# Tuning a minibinder against a YkgJ family protein

The target is a YkgJ family cysteine cluster protein from Desulfovibrionaceae.

Target sequence: MARSRDAHICARCAAHSGTCCRMQPGNEELCFPLSRSEWQRIVEHCNDKGGFASQPNTKPFLQCMKRLFPADEKRLEAIFPPHGEHLRLASDNEGRCLFLSAAGCTLPRETRPWYCRLFPFWFMPNGMLTMFTPDECLVYLESRSVRDAMQELGVTENELRLMFGRLRLAWGLDPEHDEDGNRYPLCDHTR

Starting binder sequence: MSIEELIRKVLEDFPHVKYQFDPDGSLGNYFGIPEDYDLVVLFENMTVEEGKELEDRLIEVLPPDYFVELFPENGEVFAIGFKKRKRR

A model of the two together, with the target as the first chain:
Amino acid sequence: MARSRDAHICARCAAHSGTCCRMQPGNEELCFPLSRSEWQRIVEHCNDKGGFASQPNTKPFLQCMKRLFPADEKRLEAIFPPHGEHLRLASDNEGRCLFLSAAGCTLPRETRPWYCRLFPFWFMPNGMLTMFTPDECLVYLESRSVRDAMQELGVTENELRLMFGRLRLAWGLDPEHDEDGNRYPLCDHTR
Amino acid sequence: MSIEELIRKVLEDFPHVKYQFDPDGSLGNYFGIPEDYDLVVLFENMTVEEGKELEDRLIEVLPPDYFVELFPENGEVFAIGFKKRKRR
Repeated sequence: MARSRDAHICARCAAHSGTCCRMQPGNEELCFPLSRSEWQRIVEHCNDKGGFASQPNTKPFLQCMKRLFPADEKRLEAIFPPHGEHLRLASDNEGRCLFLSAAGCTLPRETRPWYCRLFPFWFMPNGMLTMFTPDECLVYLESRSVRDAMQELGVTENELRLMFGRLRLAWGLDPEHDEDGNRYPLCDHTR
Repeated sequence: MSIEELIRKVLEDFPHVKYQFDPDGSLGNYFGIPEDYDLVVLFENMTVEEGKELEDRLIEVLPPDYFVELFPENGEVFAIGFKKRKRR
């Protein structure tokens, strides 16, 4: 029986901590937002309309989004106006995603929000692949490098880049570079 | 031996690469490296292939609680970051 890499480490994580599928209670405002297209995909798959929450666009939420998309601050302010709301995946009283089970996420992989499929990986404004390093994340704790983490999860950089592009599209953050085609400068002095 | 000394020893095998230690991460952060790292080393003339070799060598010699991350751009590696994981 072929073992899914996702099933192995995700099952260990789900049974113990559920790190990527858990937030501390009270931190719901910082949960990564769910786009309309992602919501529609889940609703169509599940027949069940539960598992979502509406969340105000607080200042801490917007600051968190600006840290994740530092090249897109003005666009993010338009997408997330301060008196508006966004959707997120709902969590229980202990901060666990309602789609988390003892065997991992109950959503099929292709149905999951792009953020969940990307985790723990991310992309910097210059297009460079990086990853989050939460102290409780089993992938981080068991990997020596980003390359090790990709191998452990059975993903390639090209797959992650495609998923990140689709995440950006879901939020209207196209193109991946700015409109002038510039990457944010790494050597442009004191900017 | 400190991790800085271990890193310098490995870098002796890359003699054409110029490097600079960034012990508080301020230069790396200026260049858009968003995470706090315990140490960053900045490079000139490090190819991606050399960077991958360096990463492999460093993983072999550094204590196992260190996580290593390459920062590539335009066919070169301009930095490498080191973060010590907390033990449980």

None of these binders has been made or assayed, so every structure and outcome here is a computed prediction.

## 1. Leu62 and Glu73

The binder's Leu62, in a loop, grazes target Arg144, while its Glu73, on strand 3, grazes target Asn126 and Leu186. How do phenylalanine in place of Leu62 and aspartate in place of Glu73 affect recognition of the target?

Predicted recognition looks essentially the same, and the starting design remains the incumbent, the best so far. Phe62 still only brushes the arginine, and the shorter Asp73 makes no lasting contact. Both side chains seem marginal to the interface.

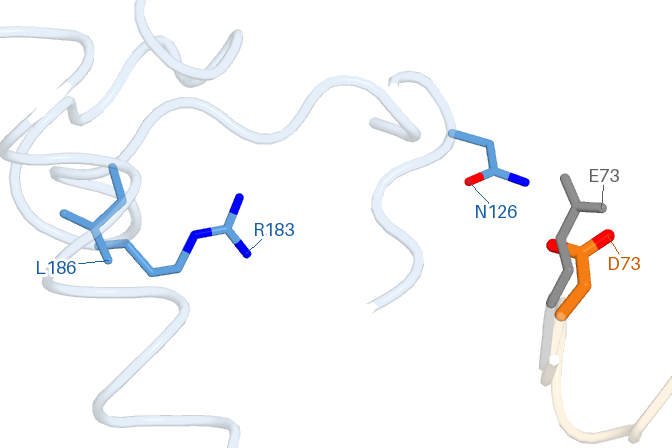
Aspartate (orange) in place of binder Glu73 (gray), with target Asn126, Arg183 and Leu186 in blue. Here and below, any dashes link polar atoms that lie close in one sampled model; the description keeps to bonds found in a majority of the models.

## 2. Arg87

Arg87, in the binder's tail, has no stable partner on the target. What does asparagine in place of Arg87 do to affinity?

It leaves predicted affinity about unchanged, and the incumbent stays. Asparagine finds no partner either, so this positive charge appears dispensable.

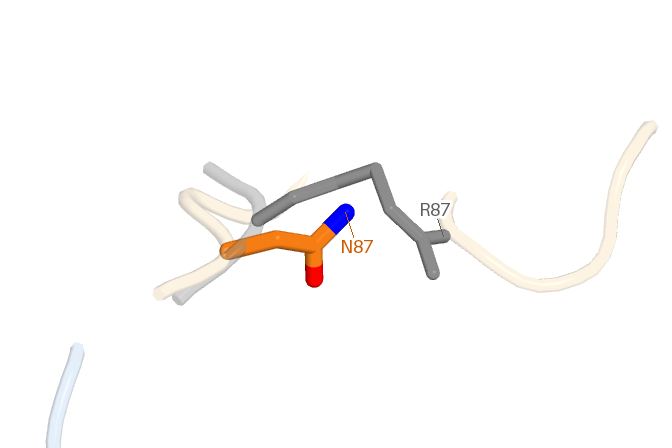
Asparagine in place of binder Arg87, with no target residue near enough to draw.

## 3. Arg85

Also in the binder's tail, Arg85 rests against target Tyr140 and Leu141, hydrogen-bonds to the backbone of target Ser143, and lies near the similarly charged target Arg144. What would you expect from lysine in place of Arg85?

Expect stronger binding, probably, and this design becomes the incumbent. Lys85 keeps the packing and the hydrogen bond, and adds a bond to the backbone of target Leu141. Its compact amino group may fit among these carbonyls better than arginine's broad tip does.

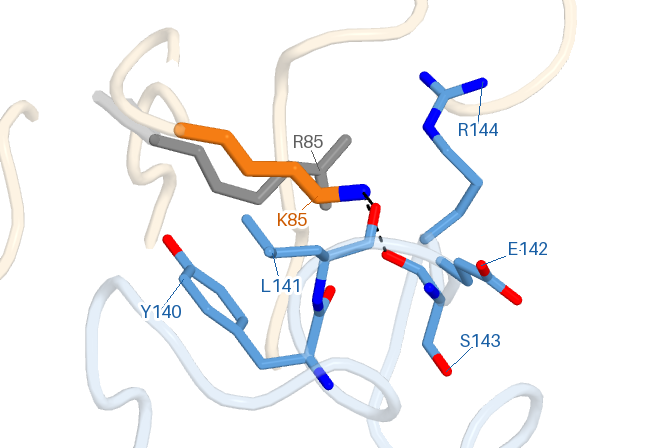
Lysine in place of binder Arg85, with target residues Tyr140 through Arg144.

## 4. Glu35 and Tyr66

The binder's loop residue Glu35 makes no lasting contact, and its Tyr66, on strand 3, has a backbone hydrogen bond with target Arg144. What happens to recognition with serine in place of Glu35 and tryptophan in place of Tyr66?

Predicted recognition improves, and both substitutions are carried forward. Ser35 brushes target Thr133, Trp66 keeps the backbone bond, and binder Phe31 now settles against target Met124. That added hydrophobic contact may help, but neither substitution can be credited alone.

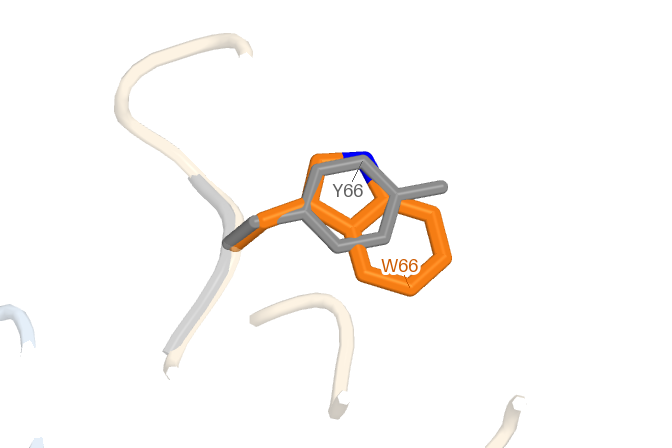
Tryptophan in place of binder Tyr66, with no target residue within drawing range.

## 5. Ile33 and Lys85

The binder's Ile33, in a loop, skims target Arg67, while its Lys85 engages target Tyr140, Leu141 and Ser143. What do valine in place of Ile33 and arginine in place of Lys85 do to affinity?

They lower predicted affinity sharply, and the incumbent stands. The binder shifts on the target, Val33 has no steady partner, and Phe31 leaves target Met124. Arg85 bonds to the target's backbone at Tyr140, Leu141 and Ser143, with its charge near target Arg144. Trial 3 suggests that arginine accounts for some of the loss, though the smaller valine may contribute.

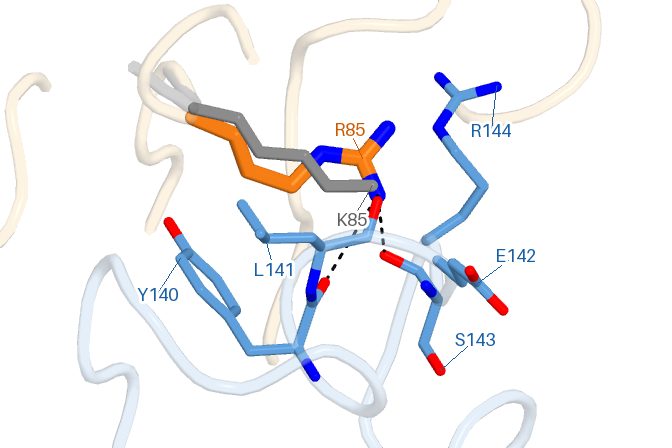
Arginine in place of binder Lys85, with target residues Tyr140 through Arg144.

## 6. Lys52

On the binder's helix 2, Lys52 lies against target Arg147 and makes a backbone hydrogen bond with it. What would you expect with glutamate in place of Lys52?

Expect roughly unchanged binding, so the incumbent keeps lysine. Glu52 preserves the same contacts, and binder Glu55 gains a hydrogen bond to target Ser145. The reversed charge forms no new salt bridge, which may explain why it matters so little.

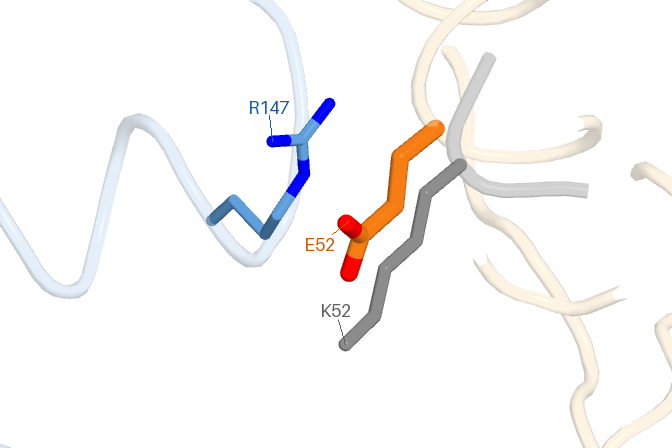
Glutamate in place of binder Lys52, with target Arg147.

## 7. Asn29 and Ile33

Among the binder's loop residues, Asn29 has no stable contact and Ile33 just reaches target Arg67. How does recognition respond to lysine in place of Asn29 and leucine in place of Ile33?

Modelled recognition looks much the same, and neither substitution is kept. Lys29 finds no partner, while Leu33 nestles against target Leu68, a hydrophobic pairing that apparently adds little.

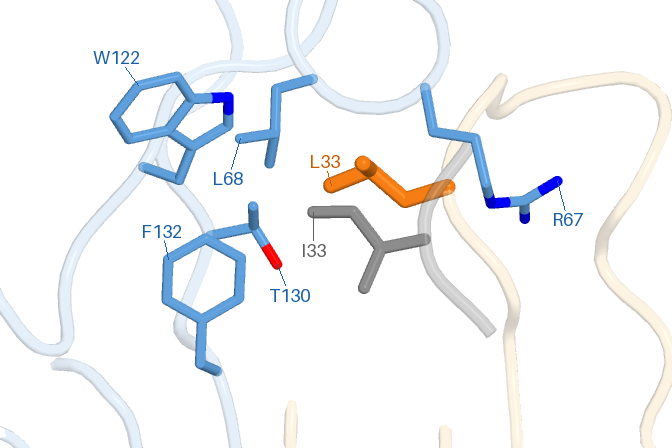
Leucine in place of binder Ile33, with target Arg67, Leu68, Trp122, Thr130 and Phe132.

## 8. Ile59 and Pro72

Binder Ile59, on helix 2, meets target Arg144 through packing and a backbone hydrogen bond, while binder Pro72, on strand 3, leans on target Met128. What do valine in place of Ile59 and serine in place of Pro72 do to affinity?

They raise predicted affinity, and both join the incumbent. Val59 keeps the arginine contacts, Ser72 only grazes target Asn126 and Met128, and binder Glu55 gains a hydrogen bond to target Ser145. That bond brings no clear gain in trial 6, so the contacts explain little. Removing proline might relax the strand, or valine might seat the helix better.

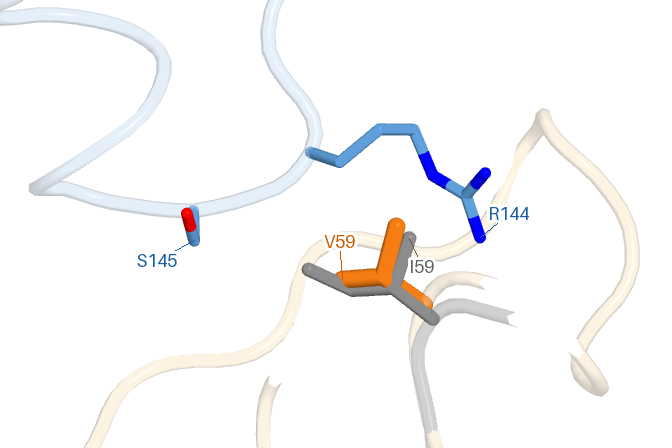
Valine in place of binder Ile59, with target Arg144 and Ser145.

## 9. Pro63 and Pro64

In the binder's loop after helix 2, Pro63 makes a backbone hydrogen bond to target Arg144, which Pro64 lightly touches. What would you expect from glutamine in place of Pro63 and leucine in place of Pro64?

Expect binding to stay about level, with no change of incumbent. Leu64 lies against target Glu142, Ser143 and Arg144, binder Glu60 forms a salt bridge with that arginine, and binder Lys85 bonds to target Tyr140's backbone. However, binder positions 59, 62 and 63 lose their backbone bonds to the arginine, and Glu55 loses its bond to target Ser145. Gains and losses plausibly cancel.

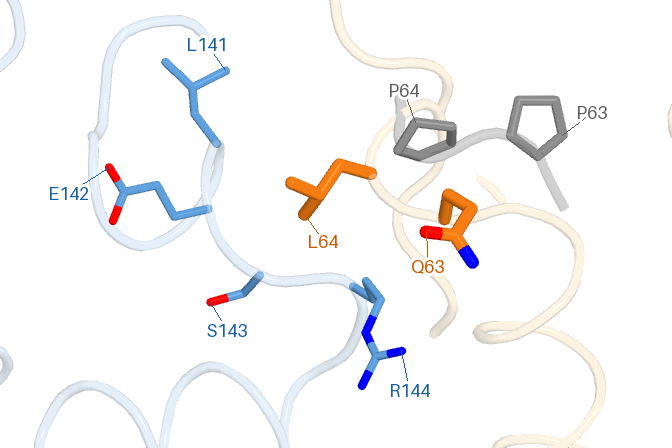
Glutamine in place of binder Pro63 and leucine in place of Pro64, with target residues Leu141 through Arg144.

## 10. Tyr30

The binder's loop residue Tyr30 makes only glancing contact with target Met124. What is the effect on recognition of tryptophan in place of Tyr30?

Recognition is predicted to be essentially the same, and the incumbent holds. The larger ring finds no lasting contact, suggesting that this position contributes little.

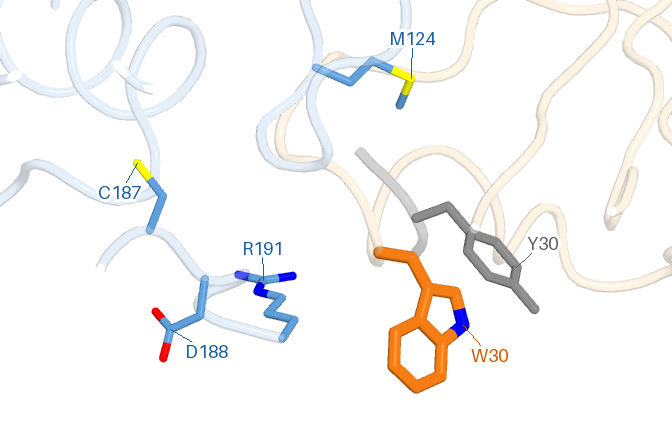
Tryptophan in place of binder Tyr30, with target Met124, Cys187, Asp188 and Arg191.

## 11. Leu62 and Lys84

In the incumbent, loop residue Leu62 has a backbone hydrogen bond to target Arg144, and Lys84, on strand 4, skims target Tyr140. What do lysine in place of Leu62 and glutamate in place of Lys84 do to affinity?

They lower computed affinity greatly and are dropped. Glu84 still skims the tyrosine, but Lys62 loses contact. Binder Val59 and Pro63 also release their backbone bonds to target Arg144, and Glu55 its bond to target Ser145. Lysine may unsettle the loop or repel the arginine, without the compensation seen in trial 9, although Glu84 could share responsibility.

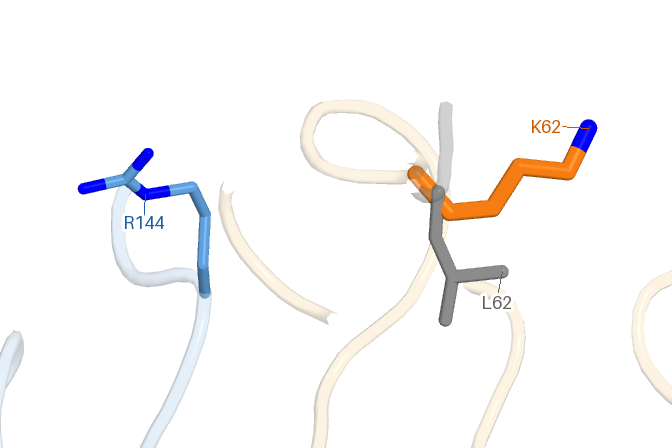
Lysine in place of binder Leu62, with target Arg144.

## 12. Lys85

The binder's Lys85 lies along target Tyr140 and Leu141 and bonds to the target's backbone at Leu141 and Ser143, despite the nearby positive charge of target Arg144. What would you expect with tryptophan in place of Lys85?

Expect much weaker binding, so lysine stays. Trp85 retains the packing but loses the hydrogen bonds, and a new contact between binder Ile33 and target Met124 does not make up the difference. This site seems to need a well-placed donor more than bulk.

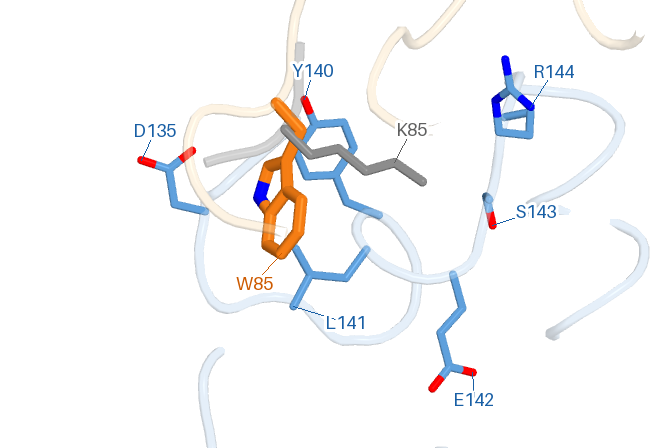
Tryptophan in place of binder Lys85, with target Asp135 and Tyr140 through Arg144.

## 13. Trp66 and Phe71

On the binder's strand 3, Trp66 has a backbone bond with target Arg144, and Phe71 rests on target Met124 and Met128. How do tyrosine in place of Trp66 and isoleucine in place of Phe71 affect recognition?

Predicted recognition hardly changes, and the incumbent remains. Tyr66 keeps the backbone bond, Ile71 holds only target Met128, and binder Glu55 loses its bond to target Ser145. A smaller hydrophobic residue may suffice at 71, and tryptophan seems inessential at 66, unless opposing effects cancel.

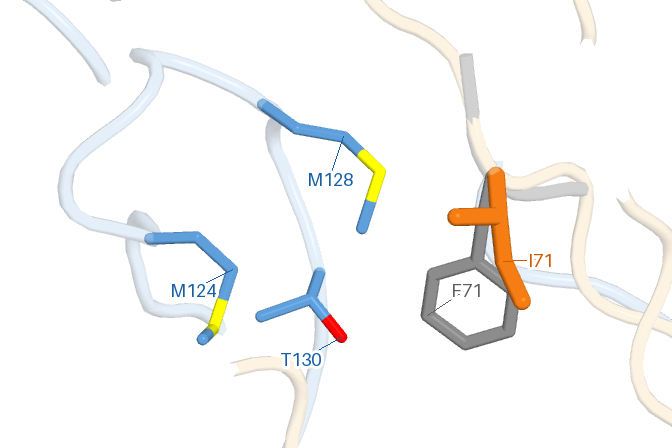
Isoleucine in place of binder Phe71, with target Met124, Met128 and Thr130.

## 14. Phe67 and Glu69

On the same binder strand, Phe67 sits among target Met131, Thr133, Tyr140 and Ser143 through Val146, while Glu69 hydrogen-bonds to target Thr130 and leans on target Val146. What do tryptophan in place of Phe67 and alanine in place of Glu69 do to affinity?

They lower predicted affinity steeply, and neither is retained. Trp67 touches the same neighbours, but Ala69 loses glutamate's contacts. The missing hydrogen bond and packing are a likely cause, though the bigger ring could also crowd its site.

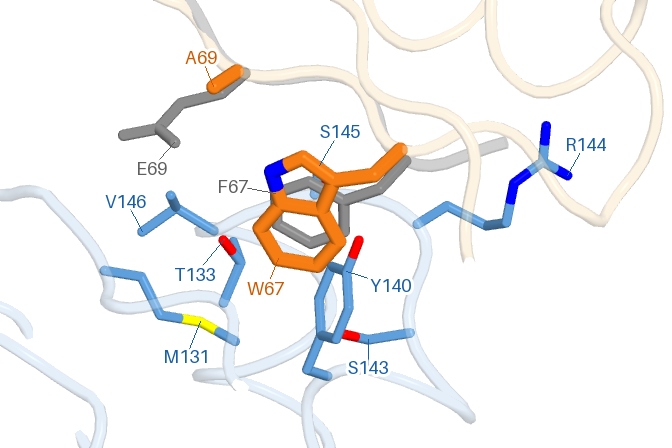
Tryptophan in place of binder Phe67 and alanine in place of Glu69, with target Met131, Thr133, Tyr140 and Ser143 through Val146.

## 15. Phe31

The binder's loop residue Phe31 presses against target Met124. What would you expect from tyrosine in place of Phe31?

Expect roughly unchanged binding, which leaves the incumbent in place. Tyr31 keeps the contact, and binder Ile33 joins it on the methionine. The ring probably does the work, with little help from the hydroxyl.

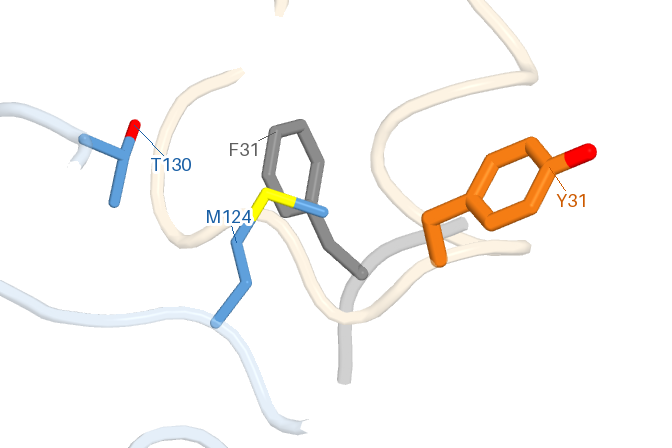
Tyrosine in place of binder Phe31, with target Met124 and Thr130.

## What the predictions favor

The best design overall comes from trial 8 and is predicted to bind far better than the start. It carries serine in place of Glu35, valine in place of Ile59, tryptophan in place of Tyr66, serine in place of Pro72 and lysine in place of Arg85.

Final binder sequence: MSIEELIRKVLEDFPHVKYQFDPDGSLGNYFGIPSDYDLVVLFENMTVEEGKELEDRLVEVLPPDWFVELFSENGEVFAIGFKKKKRR

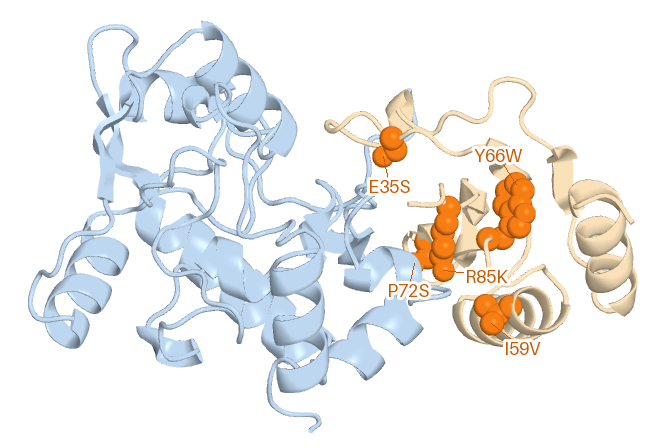
The final complex, with the target pale blue, the binder pale orange and the side chains that differ from the start as orange spheres.

The predictions favor a binder that holds target Arg144 with backbone hydrogen bonds from positions 59, 62, 63, 66 and 68, and meets target Arg147 with acidic side chains at 55 and 56. On strand 3, they favor keeping phenylalanine at 67, glutamate at 69 for target Thr130, and a hydrophobic residue at 71 for target Met128. Either phenylalanine or tyrosine at binder position 31 can cover target Met124.

At binder position 85, lysine is preferred over arginine and tryptophan, probably for its fit to the target's backbone carbonyls. Nearby, binder Lys83 bonds to target Thr133, while binder Lys86 and Arg88 pair with target Asp135 and Glu136, though no trial tests these.

The predictions argue against a bulky aromatic at 85, against combining lysine at 62 with glutamate at 84, and against enlarging 67 while truncating 69. Valine at 33 with arginine at 85 is also strongly disfavored, whereas the substitutions tried at peripheral positions 29, 30, 73 and 87 make little predicted difference.